Q: A phenylalanine on one of the target's loops offers an aromatic surface for a binder to lean on. The target is HyCI, the bacterial hydrogenase 3 maturation endopeptidase: MTVNQLQILKDKLASCLNGKVVYMGIGNILRGDDGIGPELVARLSAKGLRTVDAGTAPENYIRPVARFEPDTVVLVDAVHLEREPGAVELLDRSEIMENTGFTTHTLSPVLVMERLEDETGAVVLMLAIQPRTLEFGAPLSPEVVRLLDILPDLLTLE

The starting design is a 73-residue minibinder: LSDDELISKVVRAANLGHEEAAMEGAEYIAEQRGTRPVLQRLEEVLREGLGEARDPFVRRIFEALIEYVRERQ

The predicted pose of the binder on its target:
């Protein structure tokens, strides 16, 4: 991710993440870059941010998120954006529907986002990260490792 | 990932309550890395994790993983 891309993301985060924010991490830590969601929220939790680690079953974690009474919910997930590995987008539900990428899970992320909206009344967004590999037993790619070093600080700036 | 790194991730998945990921990890290790020493090591680490776990749901995951690994030895 370039310095310009980082600044664009930072600006979008500042404009879109309002009020009480809760992060939901989605993914399988045993499948290469699919571990980005759980790994990021662990780091955000260590910084005192509100997090829920949903693993591969985000549909089971609607209530834990709702108990925070959030104004904004951000899902963190690996998504095939047809971009370079390590690309990051902040997307709403309609933008997810327009993308051709896939999550690594059996349920549509759109349905989870819709349920979160219904239960909380919050604005629900996805921090979508383009993976290099989702291979079982693979390590995190260098691109994703770099994001784990950068994003926690970016998400804690106001 | 090395065998020890995979075992560590299975334990972490169990502690996080990620039952499906933890089970898939144990299955992967058994099928792709499953020499007797590796399976003995996995069982040993899973039993240590069970001894430390307090959440009943997490404890059930560790128990299921231990049973799976024992049956494969």

How do they meet?

A: The binder's L1 and Y28 lie along the loop carrying that phenylalanine, F136. Its K9 and R12 pair with target E39, and its H18 rests on target D53 and G55. All structures and binding outcomes here are computed, not measured.

Q: Is R12W with D55S bad news for the binder?

A: Yes, predicted binding falls sharply, with no reliable pose. Binder R12 lay against target I29 and formed a salt bridge with E39, which tryptophan cannot do. That loss is a plausible cause, although binder D55, a loop residue without steady target contact, changes too.

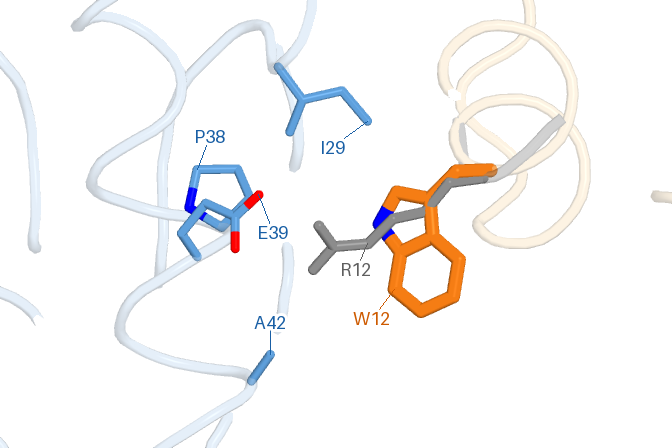
R12W near target I29, P38, E39 and A42, with the old side chain gray, the new one orange and target residues blue. These views use one predicted model apiece and draw its polar contacts as dashes; the description keeps to bonds found in a majority of the models.

Q: Say whether A21R with A22G raises binding.

A: It doesn't; it lowers predicted binding. In the binder's second helix, A21 only grazed target N28 and L30, whereas arginine rests against N28 and hydrogen-bonds to T56. Position 22 has no steady contact either way. Glycine may loosen the helix, but the two effects cannot be separated.

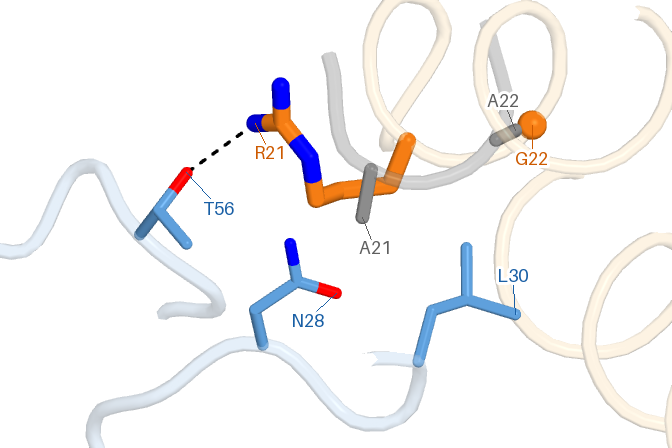
A21R and A22G with target N28, L30 and T56.

Q: Compared with the best design so far, does R12K with G25M improve binding?

A: No, expected binding declines steeply, and the model cannot place the binder confidently. Lysine keeps the charge but may reach target E39 less well. Binder G25, in the second helix, skims target L30 and F136, where methionine may not fit. Either could be responsible.

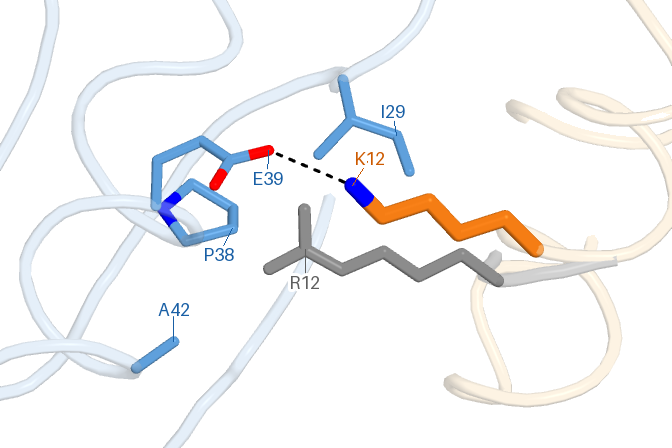
R12K near target I29, P38, E39 and A42.

Q: Is L6Y with E20R harmful or helpful?

A: Harmful, by prediction. In the binder's first helix, L6 brushed target L30 and G137. Tyrosine lies against F136 and G137, but binder L1 loses its backbone hydrogen bond to G137 and its contact with A138 and P139, suggesting the ring displaces it. Binder position 20 stays at the fringe of target T56.

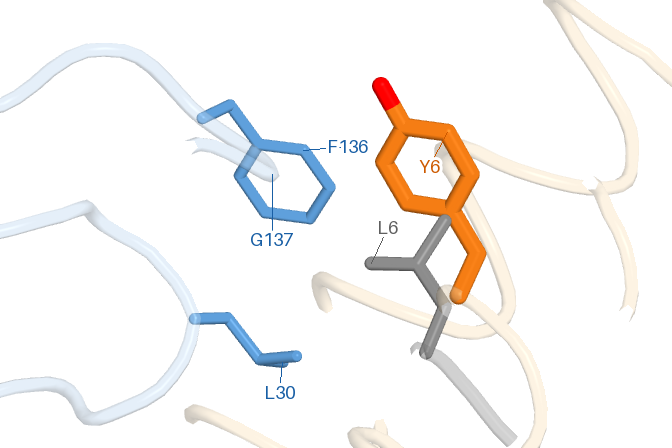
L6Y near target L30, F136 and G137.

Q: After L16I, does binding go down?

A: Yes, modelled binding goes down. Leucine in the binder's first helix lightly touches target D53, and isoleucine lightly touches D53 and Y61. These contacts don't explain the decline, though isoleucine's branching near the backbone may suit the helix less.

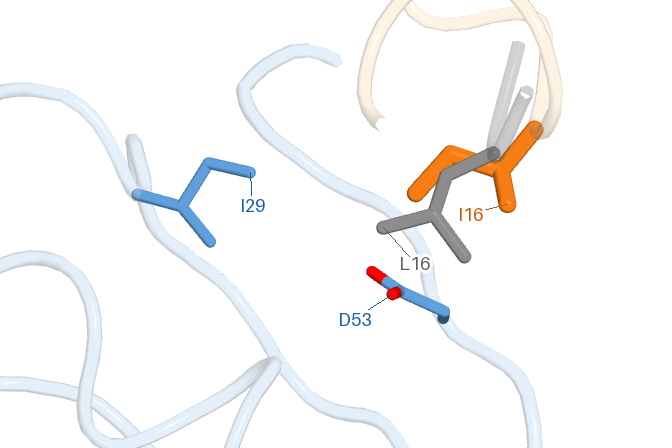
L16I near target I29 and D53.

Q: Is A13Q bad news?

A: No, the prediction is good news, and this becomes the best design so far. Alanine in the binder's first helix hardly reached target I29. Glutamine settles against it and hydrogen-bonds to N28, so it seems to fill a gap with suitably polar chemistry. Binder H18 also gains a hydrogen bond to target Y61.

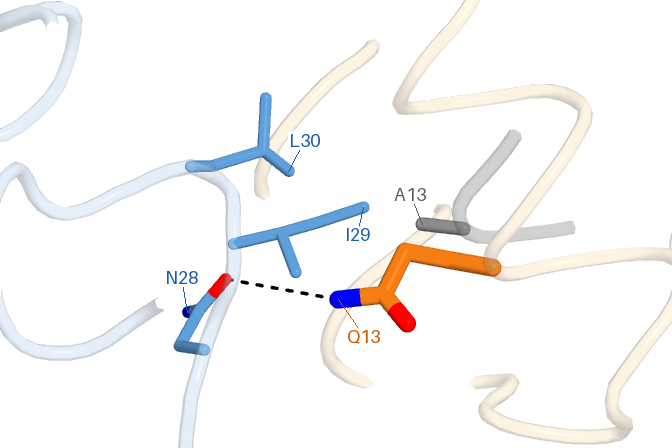
A13Q near target N28, I29 and L30.

Q: Say whether Q13F, at that same position, raises binding.

A: It doesn't; computed binding drops heavily. Phenylalanine touches target N28, I29, L30 and T56, but gives up the hydrogen bond to N28. Binder H18 also loses its bond to the backbone of target D53. Despite new polar contacts from binder R12 and L16, the rigid ring probably pushes the interface out of alignment.

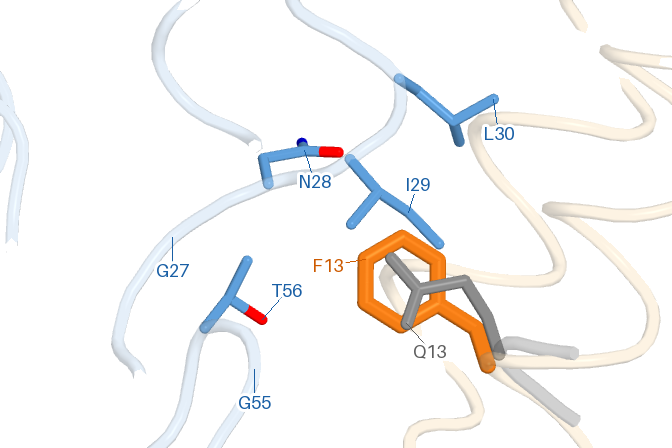
Q13F near target N28, I29, L30 and T56.

Q: Does E24M improve on the best design so far?

A: No, predicted binding is on a par, and the mutation is not kept. Methionine in the binder's second helix preserves glutamate's contact with target F136. The salt bridge to target R31 disappears, as does the bond from binder Q13 to target N28, so neither looks essential.

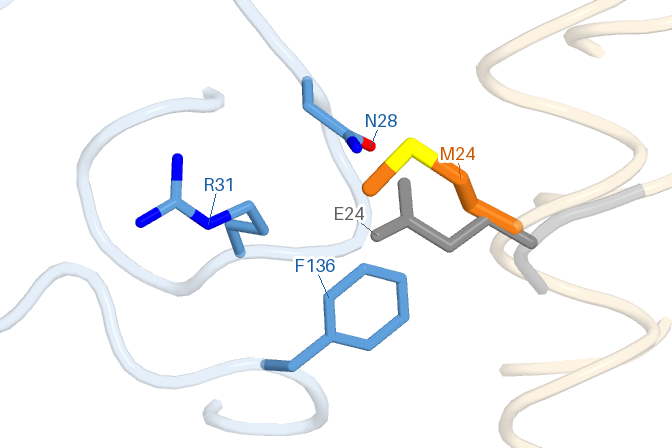
E24M near target N28, R31 and F136.

Q: Is D3S with M23R harmful or helpful?

A: Helpful, the model suggests, and both join A13Q in the best design so far. Neither position, in the binder's first and second helices respectively, contacts the target steadily before or after, and binder Q13 loses its bond to target N28. The contacts don't account for the gain, and neither mutation can be credited alone.

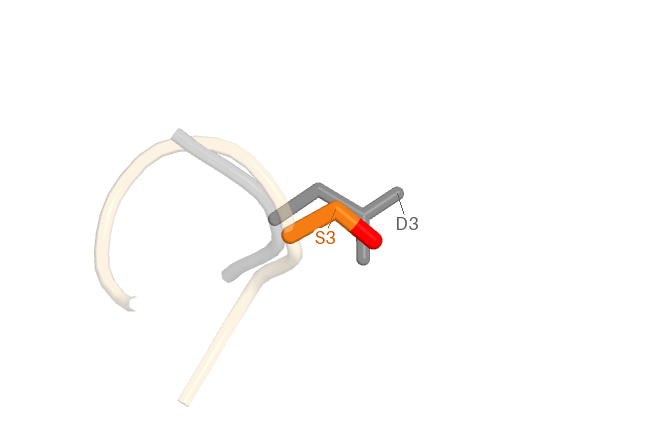
D3S, with no target residue close enough to be drawn.

Q: After H18L with Y28R, does binding go down?

A: Yes, it is predicted to plunge, with no dependable pose. From a binder loop, H18 hydrogen-bonded to the backbones of target D53 and G55, and to the side chains of D53 and Y61. Leucine's side chain cannot do that. Binder Y28 also gives up the ring that lay on target F136 and G137, so the cause remains ambiguous.

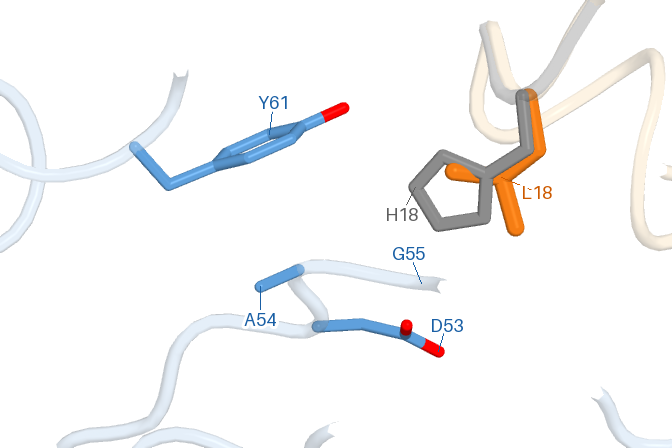
H18L, laid onto the earlier design's pose, near target D53, A54, G55 and Y61.

Q: Is A21D bad news?

A: No, it is good news for expected binding, and it is carried forward. Alanine only skirted target N28 and L30, while aspartate nestles against T56 and hydrogen-bonds to both its backbone and side chain. A short carboxylate seems well matched to the backbone amide and hydroxyl of that threonine.

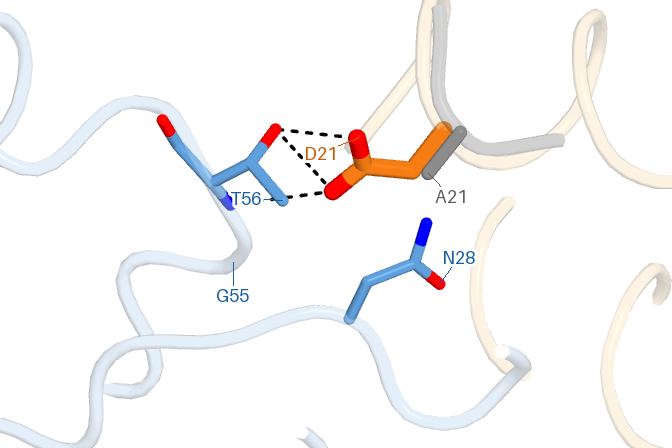
A21D near target N28, G55 and T56.

Q: Say whether H18R raises binding.

A: It doesn't; modelled binding is lower. Arginine forms a salt bridge with target D53 and keeps hydrogen bonds to that residue's backbone and to Y61, but loses contact with A54 and G55. Binder D21 also loses its bond to the backbone of target T56. Complementary charge apparently cannot replace histidine's compact fit.

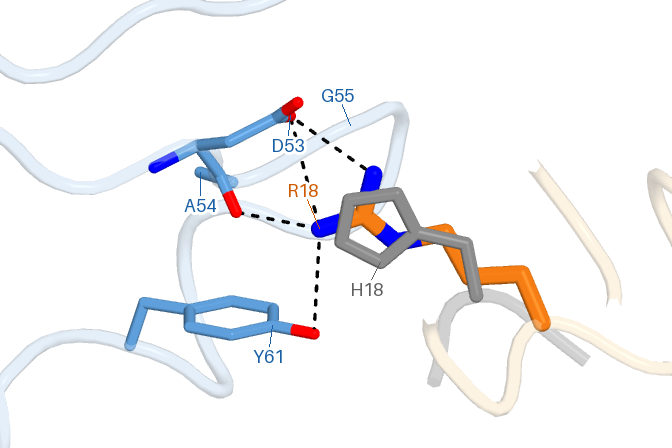
H18R near target D53, A54, G55 and Y61.

Q: Against the best design so far, does H18S with E24Y improve binding?

A: No, predicted binding declines drastically, and the pose becomes uncertain. Serine is probably too short to span histidine's partners. Binder E24, here hydrogen-bonded to target N28 and resting on F136, becomes a bulky ring, which may contribute as well.

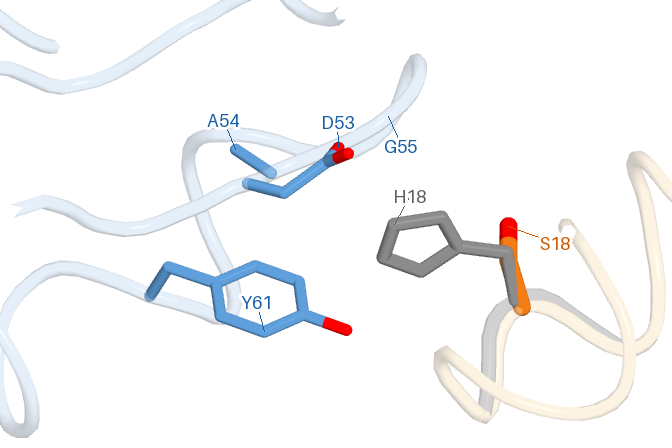
H18S, laid onto the earlier design's pose, near target D53, A54, G55 and Y61.

Q: Is L6H harmful or helpful?

A: Harmful, as computed. Histidine presses on target G137, which leucine only brushed, and binder K9 gains a hydrogen bond to the backbone of target I29. However, binder L1 loses its backbone bond to G137 and its packing there and on A138. As with tyrosine, a ring here appears to dislodge the binder's N-terminus.

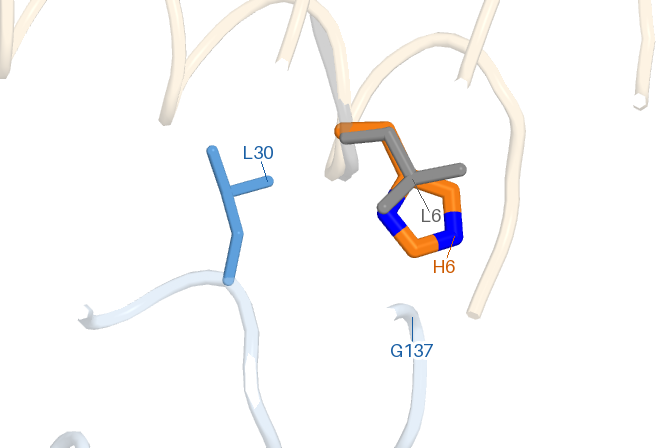
L6H near target L30 and G137.

Q: After H18V, does binding go down?

A: Yes, it goes far down in the prediction. Valine merely grazes target T56, histidine's whole network is gone, and binder D21 loses its bond to the T56 backbone. New polar contacts from binder R12, Q13 and L16 do not compensate. This single mutation is strong evidence that the position needs hydrogen bonding and enough reach.

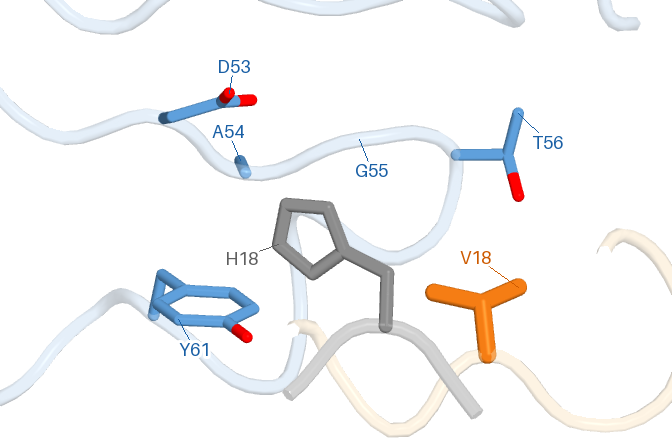
H18V near target D53, A54, G55, T56 and Y61.

Q: Is G25D bad news?

A: Yes, very bad news for predicted binding, and no convincing pose emerges. Binder G25 sits just off target L30 and F136. Aspartate would put both bulk and charge beside these hydrophobic residues. Together with the variant containing G25M, this suggests there is little room for a side chain.

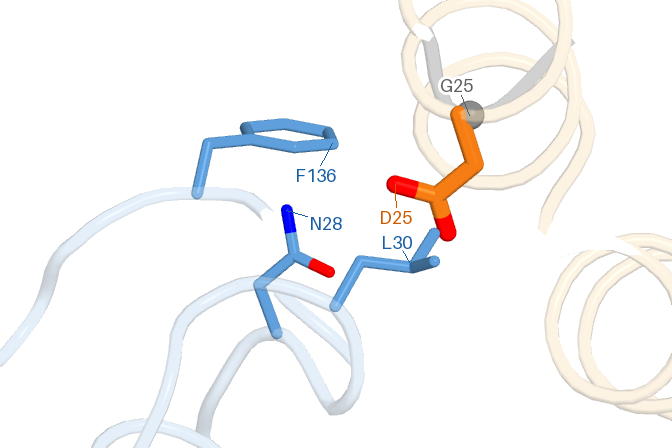
G25D, laid onto the earlier design's pose, near target N28, L30 and F136.

Q: Which design is best overall?

A: The one carrying D3S, A13Q, A21D and M23R. It has a confidently modelled interface and is predicted to bind far better than the start: LSSDELISKVVRQANLGHEEDAREGAEYIAEQRGTRPVLQRLEEVLREGLGEARDPFVRRIFEALIEYVRERQ

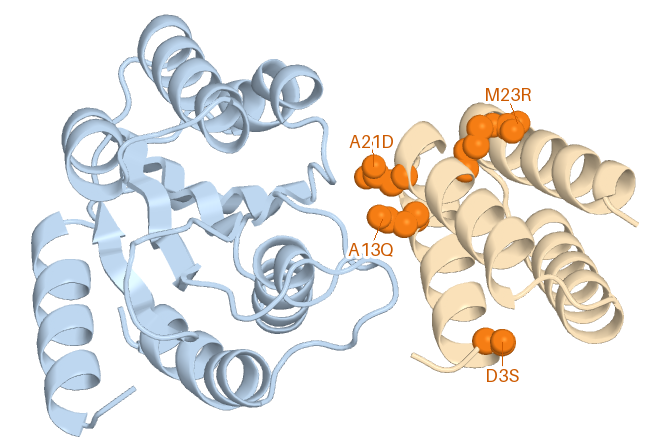
The whole final complex, with the target pale blue, the binder pale orange and side chains that differ from the start as orange spheres.

Q: What does this target want from a binder?

A: The predictions favor histidine at binder position 18, fitted against target D53, A54, G55 and Y61, with aspartate at 21 hydrogen-bonding to target T56. They favor glutamine at binder 13 against target I29, and leucine over isoleucine at 16. Binder K9 and R12 supply positive charges for target E39, though neither is tested alone.

Along the target loop from F136 to P139, the favored design keeps the backbone hydrogen bond from binder L1, the ring of Y28 and the tiny G25. Binder position 24 accepts glutamate or methionine against target F136. Serine at binder 3 and arginine at 23 are favored as a pair, for unclear reasons.

The predictions argue against rings at binder positions 6 and 13, a bulky or charged residue at 25, and replacing H18. Added contacts tend not to pay when they disturb the hydrogen bonds made by binder L1, H18 or D21.